Interviewer: A glutamine sits among the largely nonpolar side chains of this helical site. The target is a tetracycline repressor-like C-terminal domain-containing protein from a marine sediment metagenome.

Its sequence is: MNGEPKDGVEQARQLAASAQTEQAMAGVVTFTGLLGAYFKGLIKEGFLRDEALELAIEYQRALLSGLHEGTE

The starting minibinder is: SFVDALAEPIYEFAFFLAEIAPSKDAFRRLLRLYLKGLFKRFGVENVDEVREALKERFRTRGTPKFPVDDEELARIFREAFEEAEEEDEDDD

Here is the predicted structure of the unmutated complex.
Amino acid sequence: MNGEPKDGVEQARQLAASAQTEQAMAGVVTFTGLLGAYFKGLIKEGFLRDEALELAIEYQRALLSGLHEGTE
Amino acid sequence: SFVDALAEPIYEFAFFLAEIAPSKDAFRRLLRLYLKGLFKRFGVENVDEVREALKERFRTRGTPKFPVDDEELARIFREAFEEAEEEDEDDD
């Protein structure tokens, strides 16, 4: 092991972590937009606000369960 | 209640964010961004009550691996709410 390759590897890891964070941030924006669109669609179909909120929350739970199942 | 209905998914999503965040700073940024989206899209105004309900869940059920103290949580909620209001004006 030498310092120059290790330093470059560490810099690459830090850059990758920053890119990962930026991707996650974009994903969160998309995700909340999707939940919002789902919620508004339910309101337009005549659901009460509290009902639409509960359905949107269950939608989030279903999506998170799918992500958890796929992480292994 | 509406407050409890919101606090529960926020609690669950905080654990998911902690799993994918590479650092405490990233986790806090992601949590703020998630809350901003929720507050904007669902029209949440009672953010102090939601924050207190979330704190109670952290106290009684446990915290993700990046714990956030009361002052940090208050800042995150306040910033998310203020930013959500600014984006509503821009979206109009």

How do they meet?

Designer: All structures and binding outcomes here are computational estimates, with nothing measured. The binder's first two helices lie across the site, both hydrogen bonding to that glutamine, Gln60.

Interviewer: What does Phe42→Leu do in the binder's second helix?

Designer: It is computed to be neutral. Leucine keeps the ring's contacts with target Phe39 and Leu53 but loses Leu35 and Ala56. Binder Leu6 shifts from target Leu53 to Ile57, and binder Tyr34 settles against Gln60, perhaps compensating. The start remains the working design.

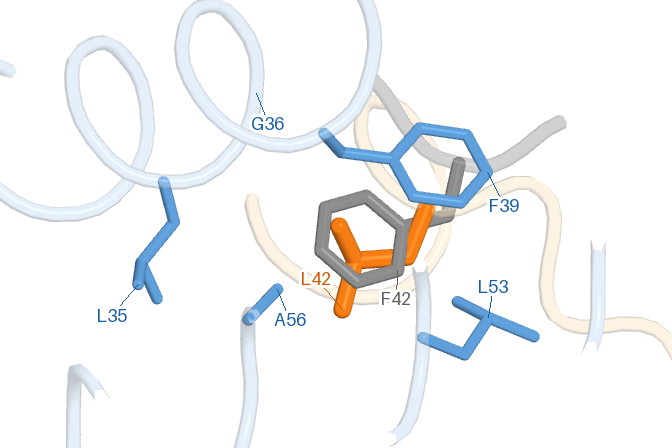
Phe42→Leu, with the old side chain gray, the new one orange, and target residues including Phe39 and Leu53 blue. These views use one predicted model apiece and draw its polar contacts as dashes; a bond that most other predictions lack is treated as absent in the text.

Interviewer: And Leu6→Asn with Pro9→Met, in the first helix?

Designer: The pair ties in silico and is dropped. Methionine adds target Leu35 to proline's Ile57 contact, while asparagine nearly loses target Leu53. A gain and a loss may cancel.

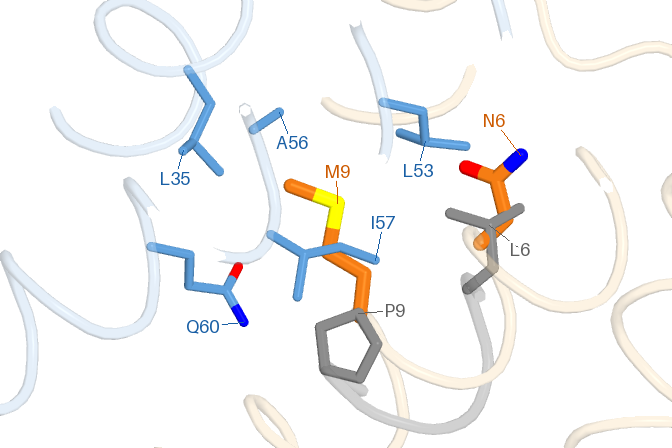
Leu6→Asn and Pro9→Met beside target Leu35, Leu53 and Ile57.

Interviewer: What about Tyr34→Leu, in the second helix?

Designer: It is predicted to destabilize the complex greatly. Tyrosine rests against target Thr32 and hydrogen bonds to Gln60. Leucine lacks its reach and hydroxyl, a plausible cause, though this design cannot be placed reliably on the target.

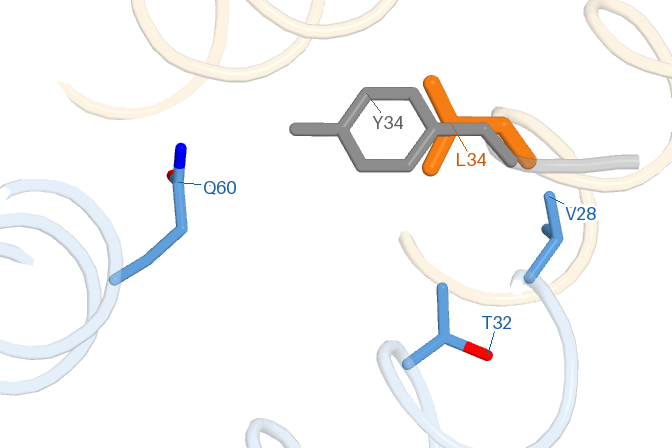
Tyr34→Leu with target Val28, Thr32 and Gln60.

Interviewer: How about Phe16→Val with Arg41→Val, one in each helix?

Designer: That design underperforms in silico. Phe16 covers target Leu64 and Leu67, whereas the shorter valine only grazes Leu64 and His68. Val41 keeps target Gly36, adds Phe39 and removes a positive charge near Lys40. Contacts also shift elsewhere, and neither change can be blamed alone.

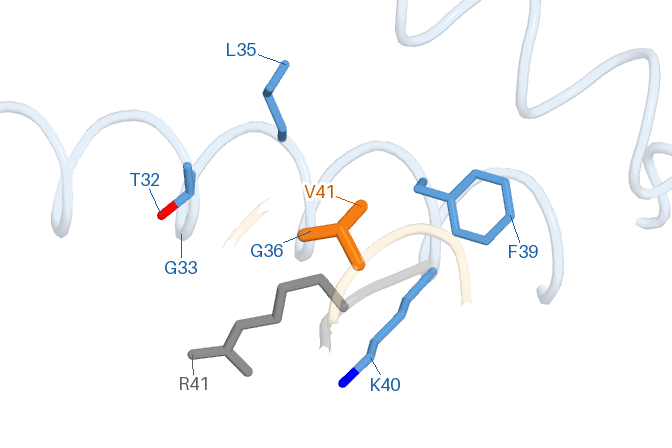
Arg41→Val near target Gly36, Phe39 and Lys40.

Interviewer: And Phe13→Met in the first helix, with Gly37→Asp in the second?

Designer: Together they are computed to be strongly unfavorable. Phe13 lies against target Phe31 and Leu64, and Gly37 hardly reaches target Thr32. The new arrangement is too uncertain to show whether the lost ring, the added charge or both matter.

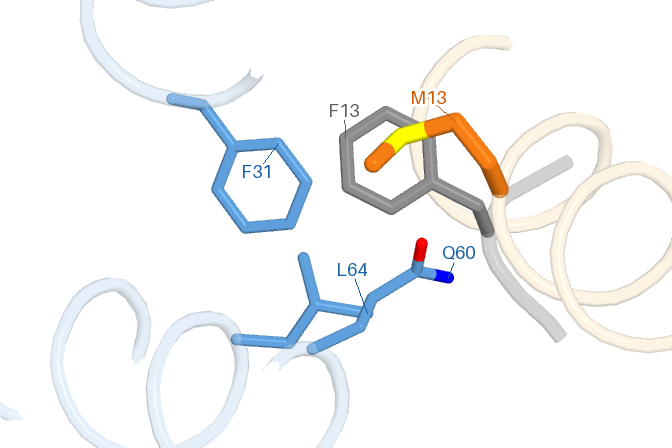
Phe13→Met with target Phe31, Gln60 and Leu64.

Interviewer: What does Pro9→Leu do?

Designer: It is predicted to stabilize the complex and enters the working design. Leucine retains the contact with target Ile57 and the backbone hydrogen bond to Gln60, adding packing against Leu35 and Gln60. A larger nonpolar side chain probably fills this space better. Methionine also reaches Leu35, but its partner change may mask any benefit.

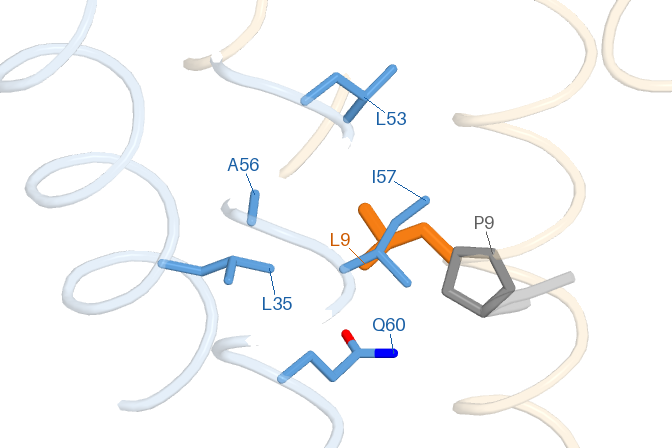
Pro9→Leu among target Leu35, Ile57 and Gln60.

Interviewer: And Phe13→Thr?

Designer: It is far inferior by the score. Packing against target Phe31, Gln60 and Leu64 gives way to a hydrogen bond with Gln60. A polar side chain that branches near the backbone may suit neither this greasy patch nor the binder's helix.

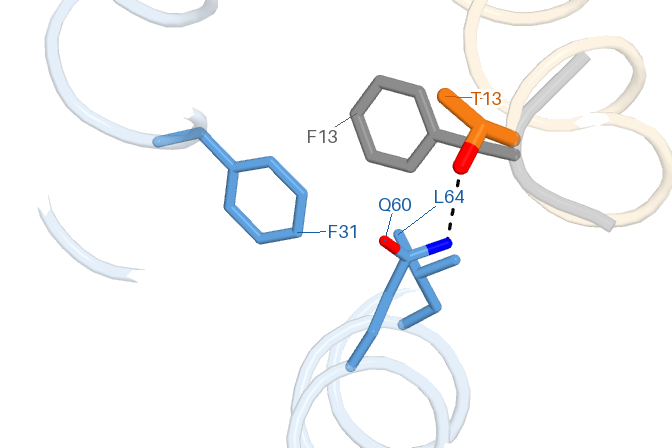
Phe13→Thr facing target Phe31, Gln60 and Leu64.

Interviewer: What about Gly43→Asp, in the loop after the second helix?

Designer: The prediction hardly moves, so glycine stays. Either residue only brushes target Arg49, and the added acid forms no salt bridge.

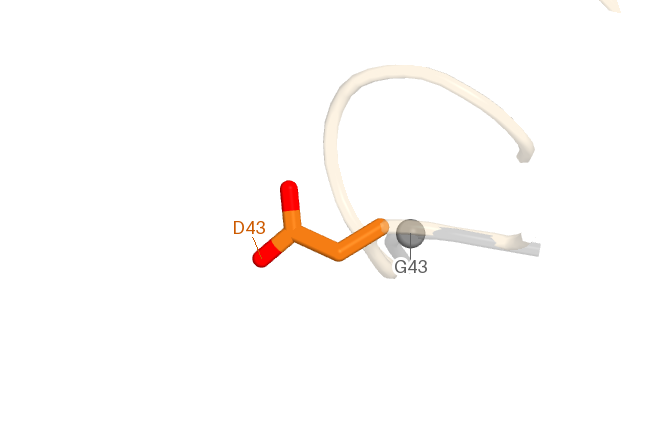
Gly43→Asp, with no target residue near enough to draw.

Interviewer: And Arg29→Asn, in the second helix?

Designer: It is level by the score and is not kept. Arginine's salt bridge to target Glu22 disappears, and binder Leu33 loses target Val28 and Val29. New contacts from binder Phe16 and Ile20 around target Leu15 may offset that.

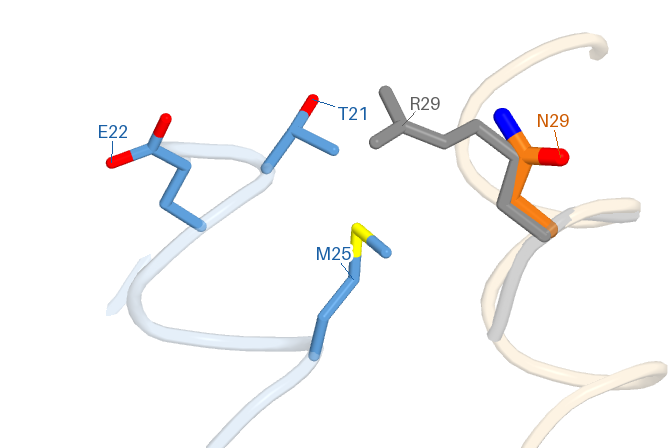
Arg29→Asn near target Thr21, Glu22 and Met25.

Interviewer: How does Phe42→Leu fare with Leu9 present?

Designer: It outperforms the working design in silico and is carried forward. Leucine keeps target Phe39 and a backbone hydrogen bond to Arg49, while giving up Leu35, Leu53 and Ala56. Those contacts do not explain the gain. Since the same change is neutral alongside Pro9, its value appears to depend on position 9.

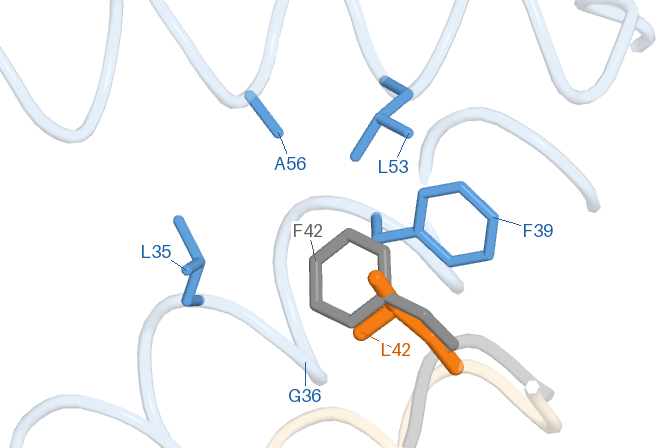
Phe42→Leu beside target Leu35, Phe39 and Leu53.

Interviewer: And next door, Arg41→Leu?

Designer: That is computed to be unfavorable. Arginine lies along target Gly33 and Gly36, while leucine meets Thr32 and Gly36. A long, flexible side chain with a water-friendly tip may better suit the shallow surface that glycines leave.

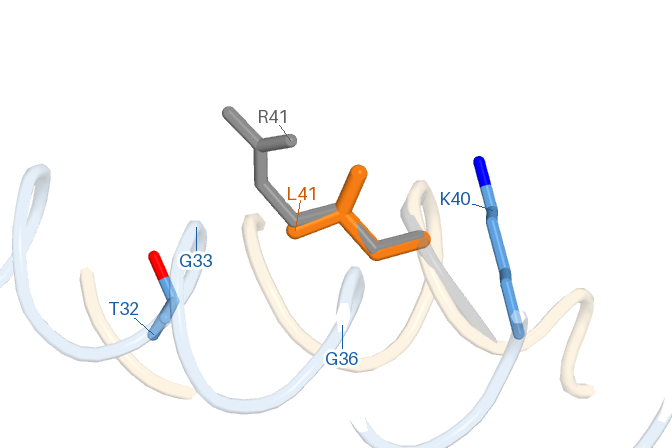
Arg41→Leu with target Thr32, Gly33 and Gly36.

Interviewer: What of Ala5→Lys in the first helix, with Asp25→Glu in the second?

Designer: They make no clear computed difference and are left out. Lysine extends alanine's contact with target Leu53 to Glu54 and Ile57, but without a salt bridge. Neither acid at position 25 engages the target consistently.

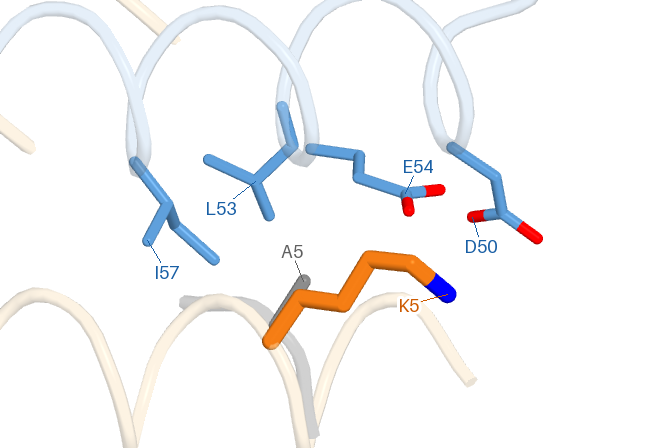
Ala5→Lys near target Leu53, Glu54 and Ile57.

Interviewer: And Leu30→Ser, in the second helix?

Designer: It is predicted to destabilize the complex. Leucine nestles against target Ala24 and Met25, whereas small, polar serine scarcely reaches Met25 and Val28. Binder Leu9, Pro22 and Leu33 also lose contacts, suggesting that Leu30 helps seat the wider interface.

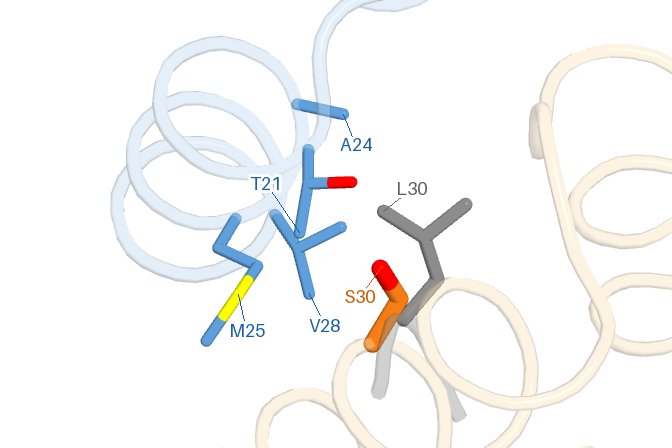
Leu30→Ser facing target Ala24, Met25 and Val28.

Interviewer: What about Phe2→Glu, early in the first helix, with Gly37→Asn?

Designer: This design is superior by the score and becomes the working design. Glutamate gives up the ring's packing against target Phe39 and Arg49 for a salt bridge to Arg49. It keeps target Leu53 and a backbone hydrogen bond to Asp50, despite that residue's like charge. Asn37 spans the gap glycine leaves, touching and hydrogen bonding to target Thr32. Meanwhile binder Leu42 gains target Leu53, and binder Leu9 loses target Leu35. Either new polar pairing could help, but their effects cannot be separated.

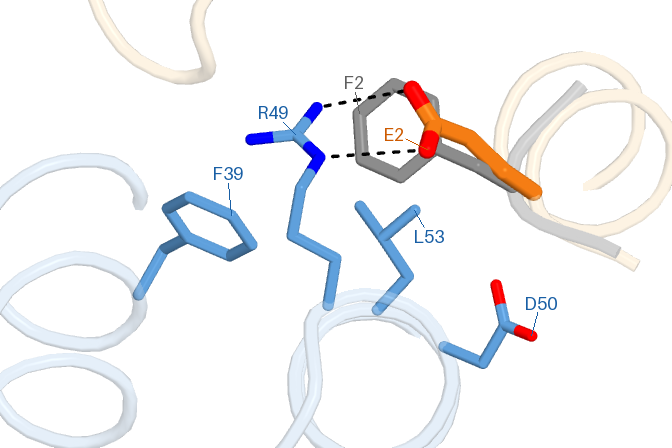
Phe2→Glu with target Phe39, Arg49, Asp50 and Leu53.

Interviewer: And Phe13→Ala?

Designer: It performs about equally in silico, and phenylalanine stays. Alanine loses target Phe31 and only skims Gln60 and Leu64, but binder Tyr34 now reaches Phe31, possibly compensating. The ring thus seems dispensable in this design. Threonine's penalty may reflect its own shape and polarity, or the different sequence around it.

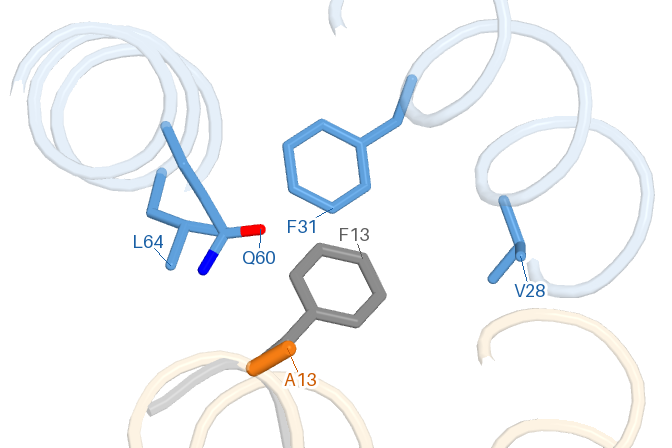
Phe13→Ala beside target Phe31, Gln60 and Leu64.

Interviewer: What does Glu56→Arg do in the binder's third helix?

Designer: It is computed to be neutral and is set aside. Neither side chain has a lasting target contact, probably why reversing the charge matters little.

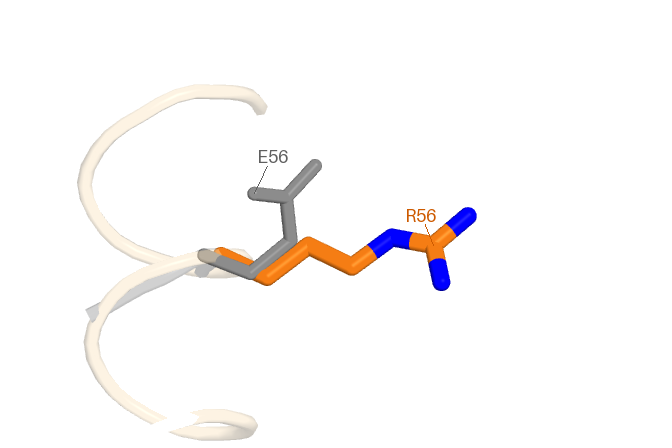
Glu56→Arg, with no target residue within drawing range.

Interviewer: And Asp90→Ala, in the binder's tail?

Designer: It is equivalent by the score, so aspartate remains. Neither residue holds a contact with the target.

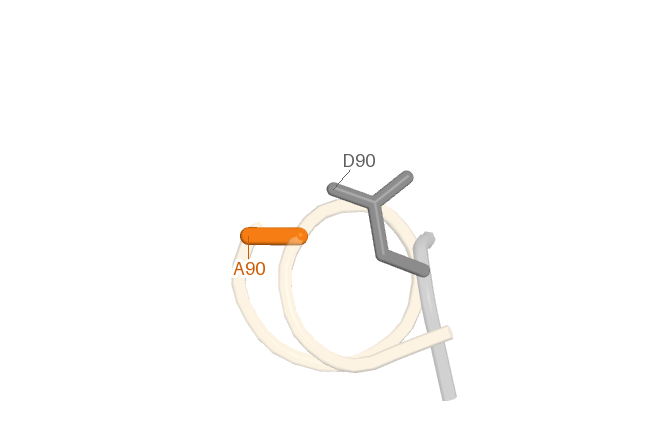
Asp90→Ala, with the old binder overlaid on the new pose and no target residue close enough to show.

Interviewer: Which design is best overall?

Designer: The one carrying Phe2→Glu, Pro9→Leu, Gly37→Asn and Phe42→Leu. It far outperforms the start in silico, and its interface is predicted with confidence.

Its sequence is: SEVDALAELIYEFAFFLAEIAPSKDAFRRLLRLYLKNLFKRLGVENVDEVREALKERFRTRGTPKFPVDDEELARIFREAFEEAEEEDEDDD

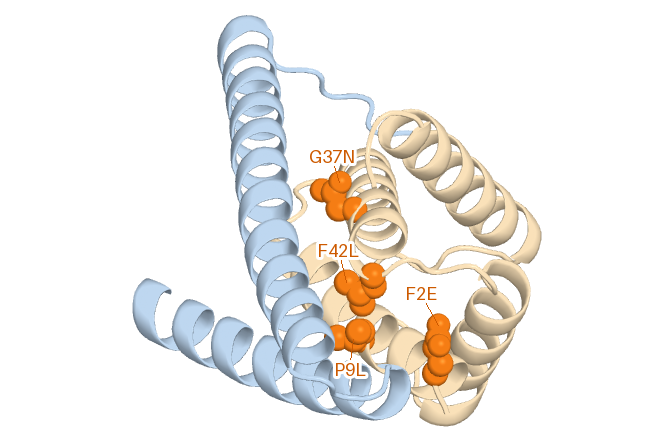
The final complex, with the target pale blue, the binder pale orange and side chains that differ from the start as orange spheres.

Interviewer: So what does this target want from a binder?

Designer: The predictions favor nonpolar packing with well-placed polar partners. That means binder Leu9 against target Ile57 and Gln60, Leu30 against target Ala24 and Met25, and Tyr34 hydrogen bonding to target Gln60. They prefer arginine to leucine at 41 and, once Leu9 is present, leucine to phenylalanine at 42. Glu2 and Asn37 are favored as a pair, facing target Arg49 and Thr32. The best design also retains Phe16 over target Leu64 and Leu67, and salt bridges from Glu8 and Glu12 to target Arg61, though no change isolates their worth.

Position 13 accepts phenylalanine or, in the best design, alanine. The predictions argue against threonine there, serine at 30 and leucine at 34, as well as Met13 paired with Asp37 and Val16 paired with Val41.